Lecture notes on a designed minibinder and the edge of a HutD-family protein

The surface to be covered is a patch of strands with loops at its margin. Short greasy side chains, leucines and isoleucines, sit among serines and threonines, while acidic residues and a few lysines lie around them. A binder here can use three kinds of chemistry at once: backbone hydrogen bonds along an exposed strand, nonpolar packing against the leucines and isoleucines, and salt bridges to the charged residues. The target is a HutD-family protein from Bacteroidia, and the sequence shown may be one domain of it. The binder is a minibinder of 93 residues.

Target sequence: MNFEISKAADFKTINWSGGTSTQLFIYPPTSDYQRRDFDFRLSTATVEVEESDFTSLPEVSRKIMILDGAIEIIHENRYRKKLRKFDTDSFEGGWKTSSVGKCIDFNLMTRGTASGEILALSIEKNKATTISIDGKADYLILYVFSGEISLTTNQEIHQLQQGNLLVITQFDSLNLKLSGSKDSEVILSEIIL

Starting binder sequence: MEEEEELEIELKNGEKVKYKLKIEEREGPEFPGSVIEVEVPPVENLQEELKERFRKRYKKLYPDYEVRFLFIAKEKDGYVRVIARIKVIPKSE

Predicted starting complex, target first:
């Protein structure tokens, strides 16, 4: 079992015409977003304009979650969906996609055989939350969106601040205990290569 | 569409425990998963017994699939909320 912690200052944030984008994780480590040769990629983005067009990413599957604000996502000739905080949408990057509204979102991109799930966990102040995984997973990734958490495994204790990312690998099954001194919000990503 | 139902389970020791069942189906390219939520008293081993009952049930329902479970147990005042997200995946040969 391997643990890697990244802090907010470790991430690269870029500006685009409608806001910002921050890469949280990319795999393989030698891959690149512009080359589109990743198996999976996690990012956050701030959408600071009312109308936004999504970059076309053929052969990339996407799952988004709204972390703050609200949007309507529009997939041309397919469907429209209103998304509020912690709502998700799964779609293909090759679709013609746009949105209306401002938000902060969390993105999982997968290619090839990679797949994954994202979900939000609300951690109540001074209450424990345990996470147990039964079955095959290659990555479990936690992003602290708000608050702060103490994460306990069988052998280690980790302190995670807002904006921190924890990447857990090399496990067959997993039990984690999370708690915080204040209400906290964590985004959990589970990846299968 | 979410559905919520209050149910009761009897443990091996004869103790009866109430829980809330919430089932949510997912959309996507994978087989549909289910979300089950259970509220239980903070009794030692109850969570593990419930997890094992869910494992047996879903593996029996989907014998030709790999069944994955993500269990989330949230401590509350006077109870524990256990959430099971269940995903069925076709077995590879």
């Amino acid at each position: 079992m391997n643990f890697e912690i990244s802090k907010a200052a470790d991430f690269k944030t870029i500006n685009w015409s409608g806001g910002t984008s921050t890469q949280l994780f990319i795999y393989p480590p030698t891959s690149d977003y512009q080359r589109r040769d990743f198996d999976f990629r996690l990012s956050t983005a701030t959408v600071e304009v009312e109308e936004s067009d999504f970059t076309s990413l053929p052969e990339v599957s996407r799952k988004i979650m709204i972390l703050d604000g609200a949007i309507e996502i529009i997939h041309e000739n397919r469907y429209r969906k209103k998304l509020r905080k912690f709502d998700t949408d799964s779609f293909e990057g090759g679709w013609k996609t746009s949105s209306v509204g401002k938000c902060i979102d969390f993105n999982l991109m997968t290619r090839g055989t990679a797949s994954g799930e994202i979900l939000a966990l609300s951690i109540e102040k001074n209450k424990a939350t345990t996470i147990s995984i039964d079955g095959k997973a290659d990555y479990l990734i936690l992003y602290v969106f708000s608050g702060e958490i103490s994460l306990t495994t069988n052998q280690e204790i980790h302190q995670l601040q807002q904006g921190n990312l924890l990447v857990i690998t090399q496990f067959d099954s997993l039990n984690l205990k999370l708690s915080g001194s204040k209400d906290s919000e964590v985004i959990l990503s589970e990846i299968i290569l | 569409m979410e559905e919520e139902e209050e149910l009761e389970i009897e443990l091996k020791n004869g103790e009866k425990v109430k829980y809330k069942l919430k089932i949510e189906e997912r959309e996507g390219p994978e087989f549909p998963g289910s979300v089950i939520e259970v509220e239980v008293p903070p009794v030692e081993n109850l969570q593990e017994e419930l997890k094992e009952r869910f494992r047996k049930r879903y593996k029996k329902l989907y014998p030709d699939y790999e069944v994955r479970f993500l269990f989330i147990a949230k401590e509350k005042d006077g109870y524990v909320r256990v959430i099971a997200r269940i995903k069925v995946i076709p077995k590879s040969e």

Structures and outcomes alike are computed: the effects on binding come from a computational interface score, and no experiment stands behind them. Whether any of these designs really binds is unknown.

In the starting model, the binder's fourth strand lies along the target strand that holds Thr130, Ser132 and Asp134. Backbone hydrogen bonds join binder Phe69 to target Asp134, Phe71 to Ser132, Ala73 to Thr130 and Glu75 to Ala128. Around this ladder, binder Ile72 packs against target Leu119 and Leu121, and Leu70 against Ile133 and Leu188. Charged pairs frame the patch: binder Arg55 with target Asp134, Arg68 with Glu190, Lys76 with Glu124, Asp77 with Lys127, and Lys87 with Glu117.

Each design below changes the reference, which is the best design so far. A replacement is carried forward only if it is predicted to improve on the reference; otherwise the reference stays as it was.

The first design carries Phe71Arg. Phe71 sits mid-strand in the binder, where its backbone bonds to target Ser132 and its ring packs against the same residue. Taken on its own, Phe71Arg is predicted to disfavor binding, by a large margin. The model gives no trustworthy placement for the new side chain, so its contacts cannot be described. A likely reason is the loss of a nonpolar ring in favor of a long, charged chain.

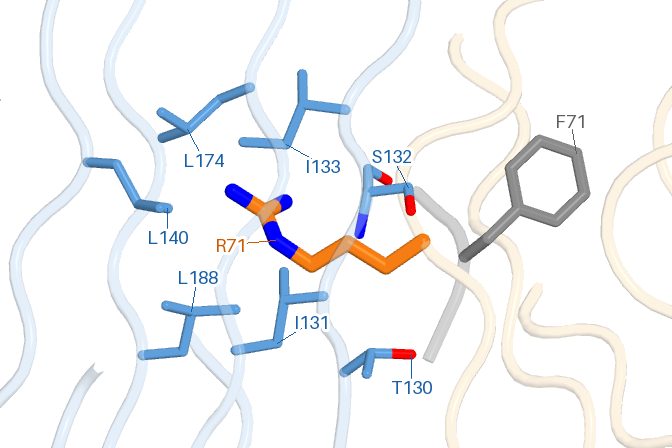
Close-up of Phe71Arg laid onto the earlier design's pose, with the old side chain gray, the new one orange, and target residues Thr130, Ile131, Ser132, Ile133, Leu140, Leu174 and Leu188 blue. Only one of the repeated predictions is pictured each time, with dashes for its possible hydrogen bonds; some don't hold up in repeat predictions, and the text doesn't count them.

The next design tries Phe71His at the same place, again giving up the Phe ring that rests on target Ser132. The prediction is a binder likely much looser than the reference. Once more the arrangement around residue 71 is too uncertain to read. Histidine does have a ring, but a smaller and more polar one, and that polarity probably counts against it.

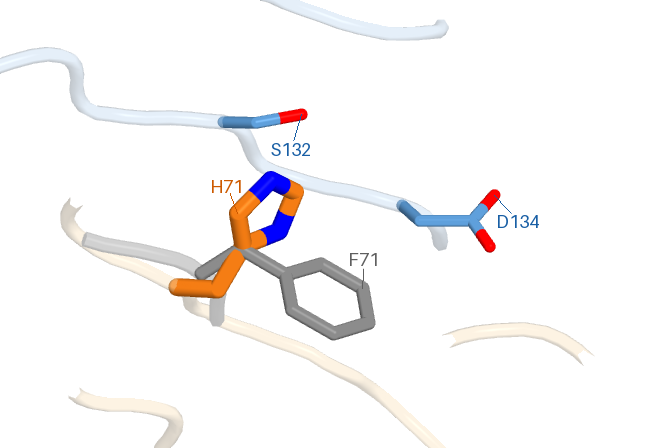
Close-up of Phe71His, with target residues Ser132 and Asp134.

Attention moves to the binder's fifth strand with Arg85Tyr. Arg85 packs against target Leu119 and makes no salt bridge there. The affinity of the Arg85Tyr variant for the target is estimated to be higher than that of the reference, a plain gain, so Tyr85 is carried forward. The new side chain still packs against Leu119, and binder Ile72 now also reaches target Ile131. An uncharged aromatic ring is probably a better partner for a leucine than a charged arginine is.

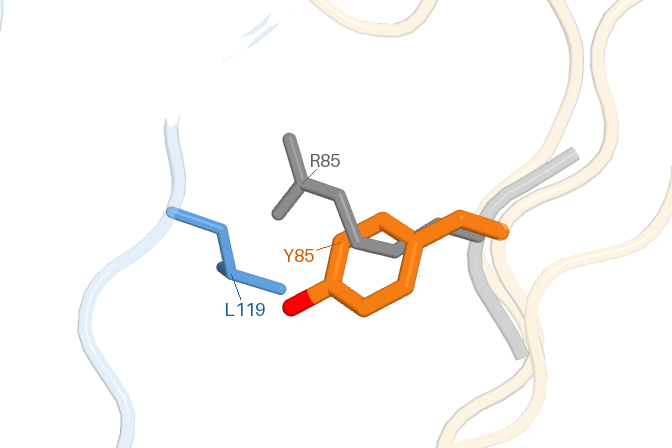
Close-up of Arg85Tyr, with target residue Leu119.

With Tyr85 in the reference, the next replacement is Phe31Asn. Phe31 lies in a binder loop and has no lasting contact with the target. Phe31Asn likely leaves complex formation about as it was, according to the prediction. Asn31 does not touch the target either, which fits the small effect. Elsewhere, binder Lys51 gains a salt bridge to target Asp134 and Ile89 packs against Ile192, while Leu70 loses its contact with Leu188.

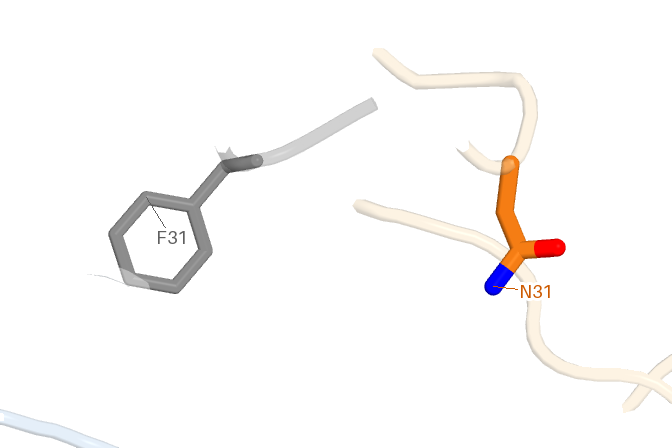
Close-up of Phe31Asn, with the old binder laid onto the new pose and no target residue close enough to be drawn.

Phe71Leu returns to the middle of the fourth strand, where Phe71 both bonds and packs to target Ser132. Relative to the reference, Phe71Leu is predicted to make the interaction with the target weaker, clearly though not drastically. The backbone bond to Ser132 survives, but the side chain no longer packs there. Leucine is nonpolar yet has no ring, so the aromatic ring itself probably matters. Binder Ile72 also loses target Ile131, while new contacts form from Pro29 to Glu117 and from Gln47 to Thr130.

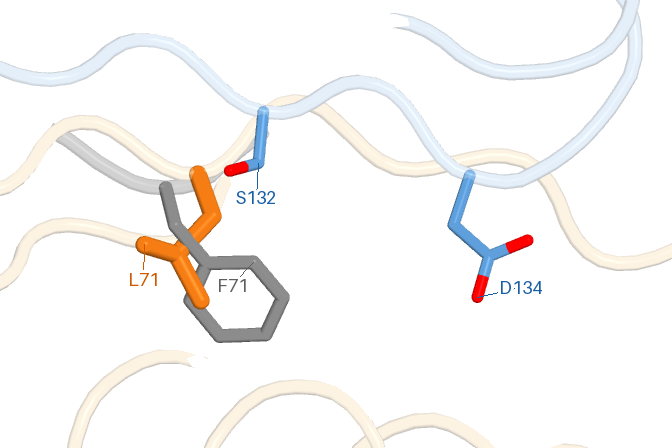
Close-up of Phe71Leu, with target residues Ser132 and Asp134.

The next design changes a small residue, with Ala73Lys. Ala73 serves the interface through its backbone, which bonds to target Thr130. Taken on its own, Ala73Lys appears to be binding-neutral in the prediction. The backbone bond stays, and the lysine side chain adds packing against Thr130. Nearby contacts shift: binder Lys51 forms a salt bridge with target Asp134, while Arg68 lets go of the backbone of Lys136. Since the backbone does the main work here, the side chain probably has some freedom.

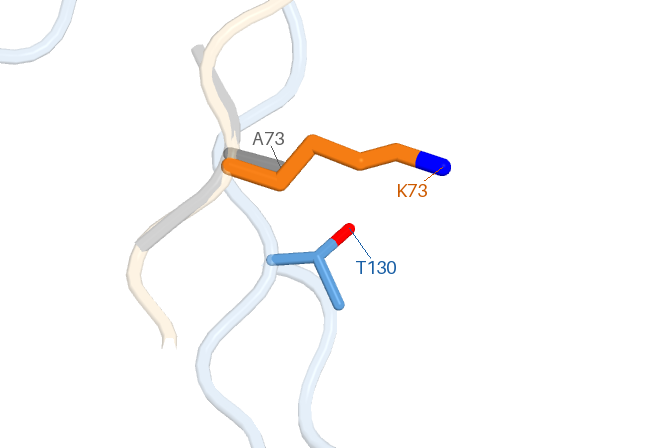
Close-up of Ala73Lys, with target residue Thr130.

Ile72Tyr enlarges the neighboring residue. In the reference, Ile72 packs against target Leu121 and Ile131. The prediction for Ile72Tyr is a binder likely much looser than the reference. Tyr72 keeps Leu121 but exchanges Ile131 for Thr129. Farther along, Glu75 loses its hydrogen bonds to Ala128, and Lys76 loses its salt bridge with Glu124. The tyrosine is probably too bulky for the place isoleucine fills, at a cost to the contacts around it.

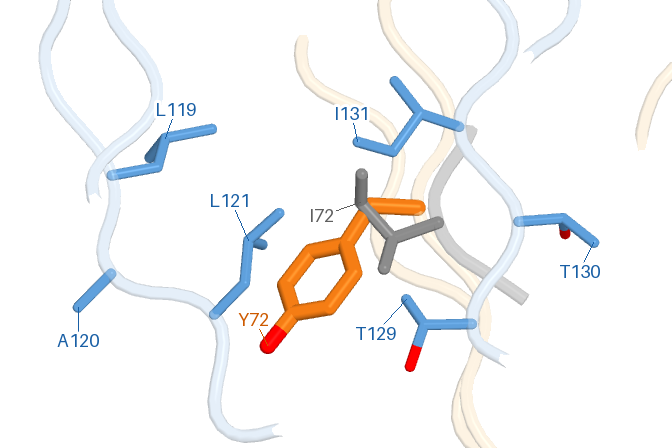
Close-up of Ile72Tyr, with target residues Leu119, Ala120, Leu121, Thr129, Thr130 and Ile131.

Ala73Leu puts a nonpolar side chain where the reference has alanine, beside target Thr130. The affinity of the Ala73Leu variant is estimated to be close to that of the reference. Leu73 keeps the backbone bond to Thr130 and adds no side-chain packing. As with lysine, the kept backbone bond probably explains the tolerance. Binder Lys51 again pairs with target Asp134, and Phe69 loses its packing on that same residue.

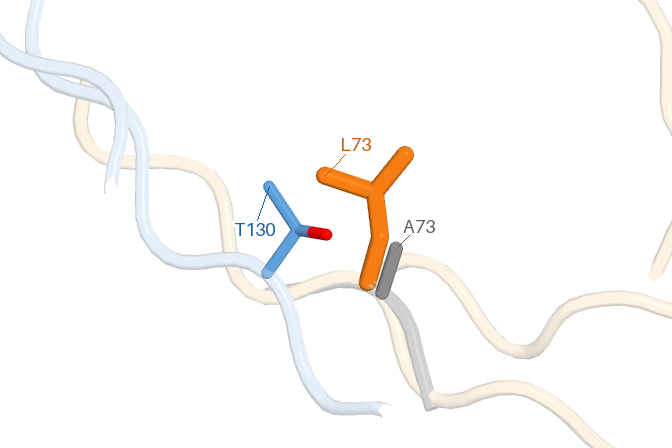
Close-up of Ala73Leu, with target residue Thr130.

Phe69Trp works nearer the start of the fourth strand. Phe69 makes a backbone bond to target Asp134 and packs against it. Phe69Trp likely disfavors complex formation, the prediction says, by a plain but not extreme amount. Trp69 keeps the backbone bond and loses the packing. The larger ring may simply fit less well here, though the contacts alone do not settle it.

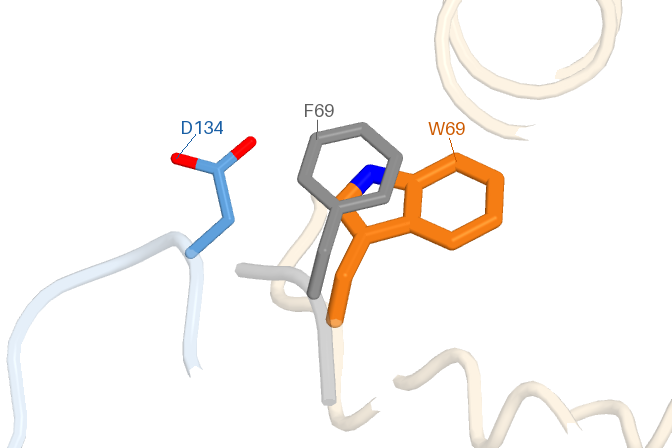
Close-up of Phe69Trp, with target residue Asp134.

Ile72Gly takes the opposite course from tyrosine at position 72, removing the side chain that packs against target Leu121 and Ile131. Relative to the reference, Ile72Gly is predicted to make the interaction with the target much weaker. The model is too unsure of this region to list new contacts. Glycine has no side chain with which to cover the two nonpolar target residues, and this is the likely cost.

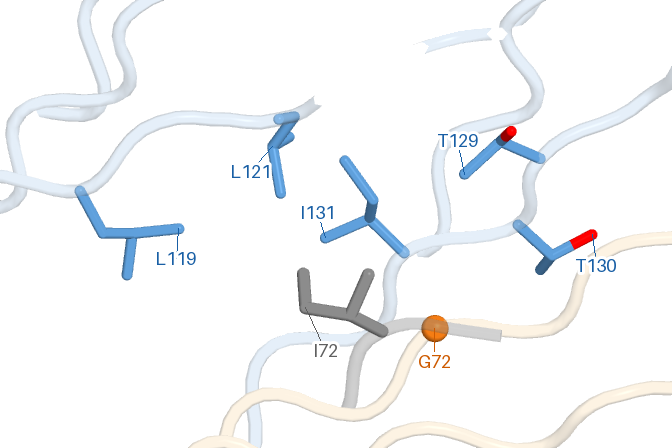
Close-up of Ile72Gly, with target residues Leu119, Leu121, Thr129, Thr130 and Ile131.

Arg55Glu reverses a charge on the binder's first helix. Arg55 packs against target Asp134 and forms a salt bridge with it. Taken on its own, Arg55Glu is predicted to disfavor binding, plainly. Glu55 still lies against Asp134, but now one negative charge faces another, and repulsion in place of attraction is the likely reason. Phe69 also loses its packing on Asp134.

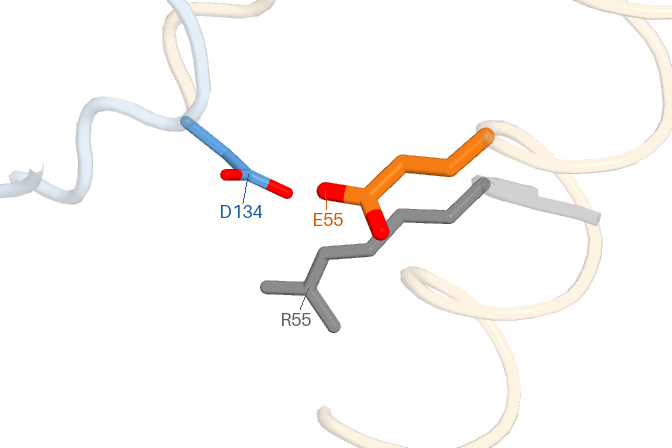
Close-up of Arg55Glu, with target residue Asp134.

Ile72Trp offers the largest side chain yet at position 72, again in place of the isoleucine that touches target Leu121 and Ile131. The prediction is a binder likely much looser than the reference. No dependable contacts can be read for Trp72. Its bulk is the probable difficulty, as with tyrosine.

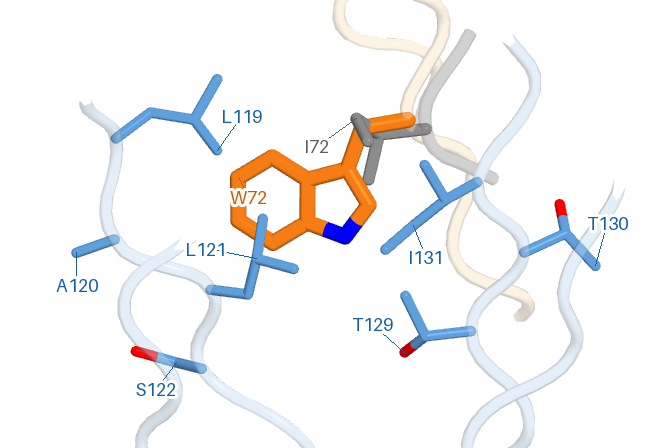
Close-up of Ile72Trp, with target residues Leu119, Ala120, Leu121, Ser122, Thr129, Thr130 and Ile131.

Phe69Asn replaces the ring beside target Asp134 with a small polar side chain. The affinity of the Phe69Asn variant is estimated to be far lower than that of the reference. The local arrangement is too uncertain to say whether the backbone bond to Asp134 remains. The likely reason is that asparagine gives up the nonpolar character of phenylalanine.

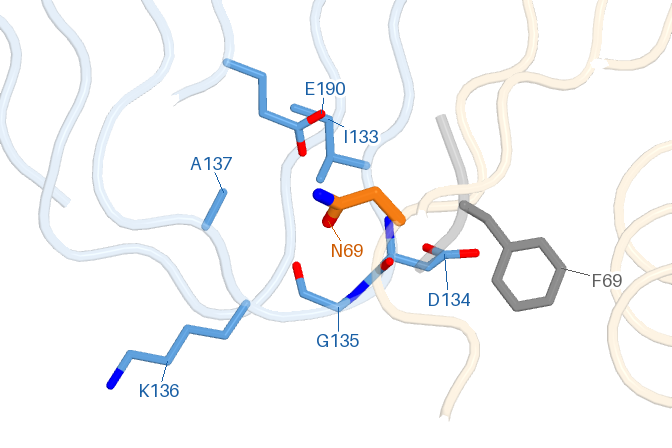
Close-up of Phe69Asn laid onto the earlier design's pose, with target residues Ile133, Asp134, Gly135, Lys136, Ala137 and Glu190.

Phe69Leu keeps position 69 nonpolar but removes the ring that packs against target Asp134. Phe69Leu likely leaves complex formation about unaffected, by the same kind of prediction. Leu69 holds the backbone bond and loses the packing, just as tryptophan does, so that lost contact cannot by itself account for the weaker prediction with tryptophan. A nonpolar side chain of moderate size is probably enough here.

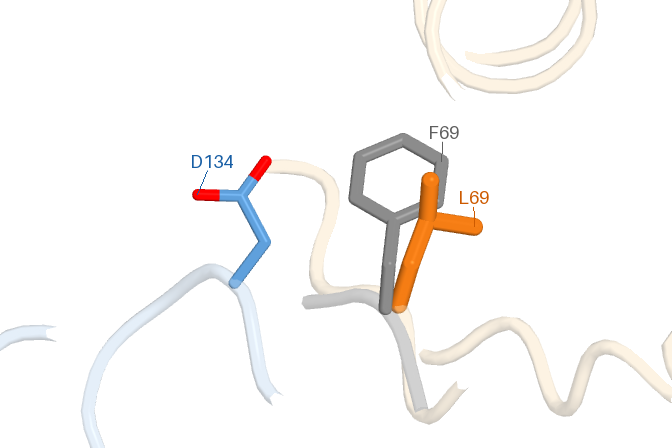
Close-up of Phe69Leu, with target residue Asp134.

The next replacement, Pro29Glu, is in a binder loop. Pro29 only grazes target Glu117. Relative to the reference, Pro29Glu is predicted to make the interaction with the target stronger, a plain gain, and Glu29 joins Tyr85 in the new reference. The new residue puts a negative charge near Glu117, which by itself should not help. Elsewhere, however, binder Arg26 forms a salt bridge with Glu117, and Lys51 forms one with Asp134. These may compensate, but Arg68 also loses its bond to the Lys136 backbone, and the contacts do not fully explain the gain.

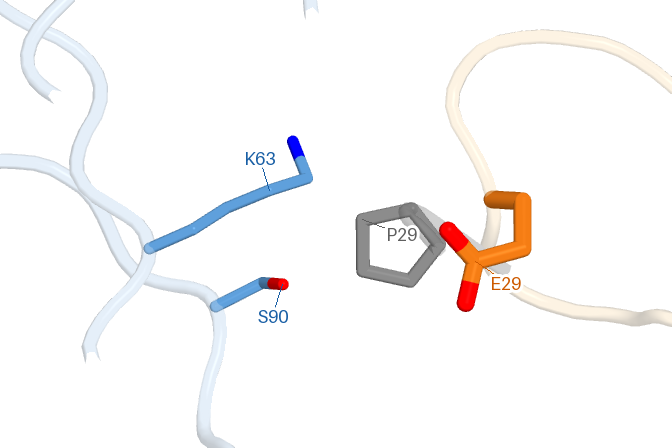
Close-up of Pro29Glu, with target residues Lys63 and Ser90.

Arg26Tyr tests the loop residue that now pairs with target Glu117. Taken on its own, Arg26Tyr is predicted to disfavor binding, plainly. Tyr26 finds no lasting contact with the target, and an uncharged side chain cannot replace the salt bridge, which is a likely part of the loss. Lys51 also drops its salt bridge with Asp134, and Ile89 its packing on Ile192, so the effect may not belong to residue 26 alone.

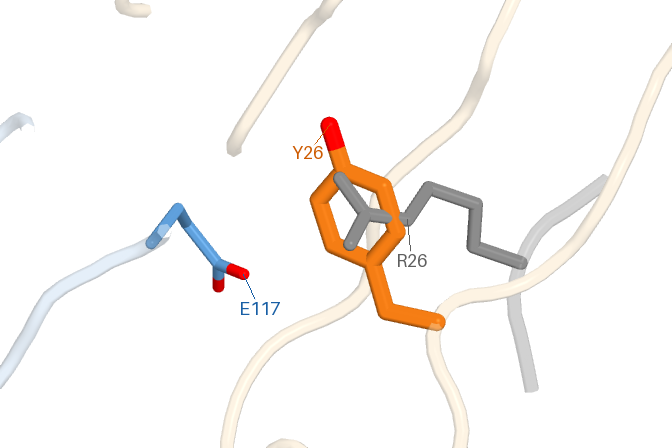
Close-up of Arg26Tyr, with target residue Glu117.

Phe71Leu appears again, now in the reference that holds both Tyr85 and Glu29. Phe71 still bonds and packs to target Ser132. The prediction is a binder likely much looser than the reference, a larger loss than the same replacement shows before Glu29 is present. Leu71 again keeps the backbone bond and loses the packing, consistent with a need for the ring. Lys51 loses its salt bridge with Asp134 as well, but why the penalty grows is not clear.

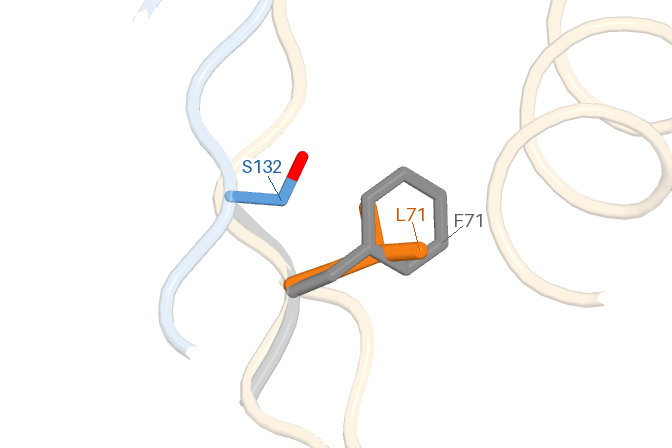
Close-up of Phe71Leu in the reference with Tyr85 and Glu29, with target residue Ser132.

Glu66Leu changes a residue at the start of the binder's fourth strand, where Glu66 has only a marginal contact with target Lys136. The affinity of the Glu66Leu variant is estimated to be close to that of the reference. Leu66 makes no lasting contact. So little is at stake in the original contact that a small effect is unsurprising.

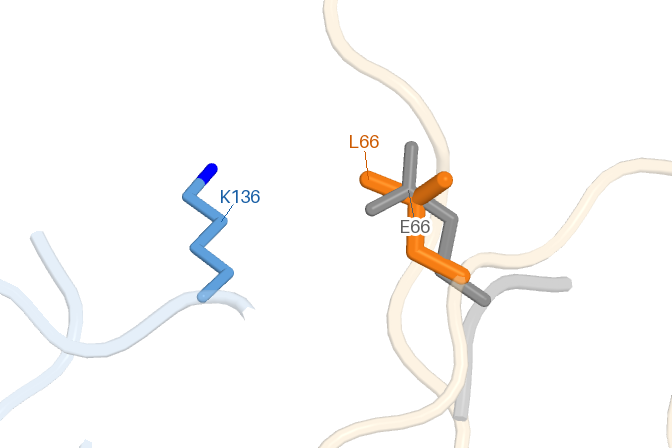
Close-up of Glu66Leu, with target residue Lys136.

The best design overall is therefore the starting binder with Arg85Tyr/Pro29Glu, predicted to bind better than the start.

Final binder sequence: MEEEEELEIELKNGEKVKYKLKIEEREGEEFPGSVIEVEVPPVENLQEELKERFRKRYKKLYPDYEVRFLFIAKEKDGYVRVIAYIKVIPKSE

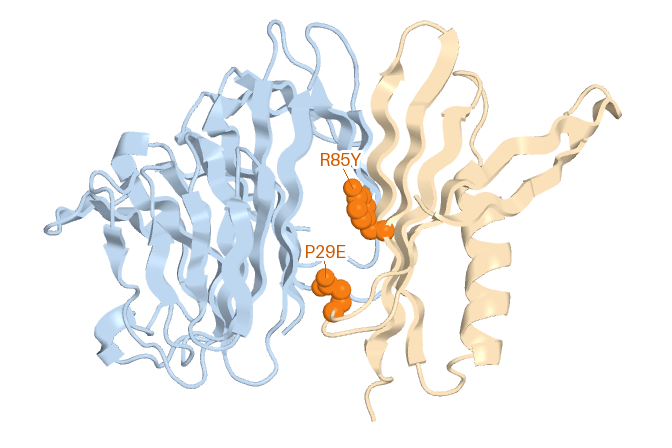
The whole final complex, with the target pale blue, the binder pale orange, and the side chains that differ from the start shown as orange spheres.

What does this target want from a binder? The predictions favor a strand laid along target residues Ala128 to Asp134, held by backbone hydrogen bonds. Those bonds are not sufficient, because Phe71Leu keeps its own and still loses. Binder position 71, beside Ser132, favors phenylalanine; arginine, histidine and leucine all fare worse. Position 72, facing Leu121 and Ile131, favors isoleucine: glycine is probably too small, tyrosine and tryptophan too large. Position 69, by Asp134, accepts phenylalanine or leucine, while tryptophan is worse and asparagine much worse. Position 73 is lenient, taking alanine, lysine or leucine as long as its backbone bond to Thr130 holds.

Around the strand, the predictions favor an aromatic residue over arginine at position 85, against Leu119, and a positive charge at position 55, facing Asp134. Arginine at position 26 appears useful near Glu117 once Glu29 is present, though other contacts change along with it. The benefit of Glu29 is better treated as an observation than as a rule for placing acids near acids. Nor is the Lys51 salt bridge to Asp134 a sure sign of improvement, since it also appears in designs predicted to be no better than their reference. The things to avoid are polar or charged replacements at 69 and 71, a poor fit in size at 72, and a negative charge set against Asp134.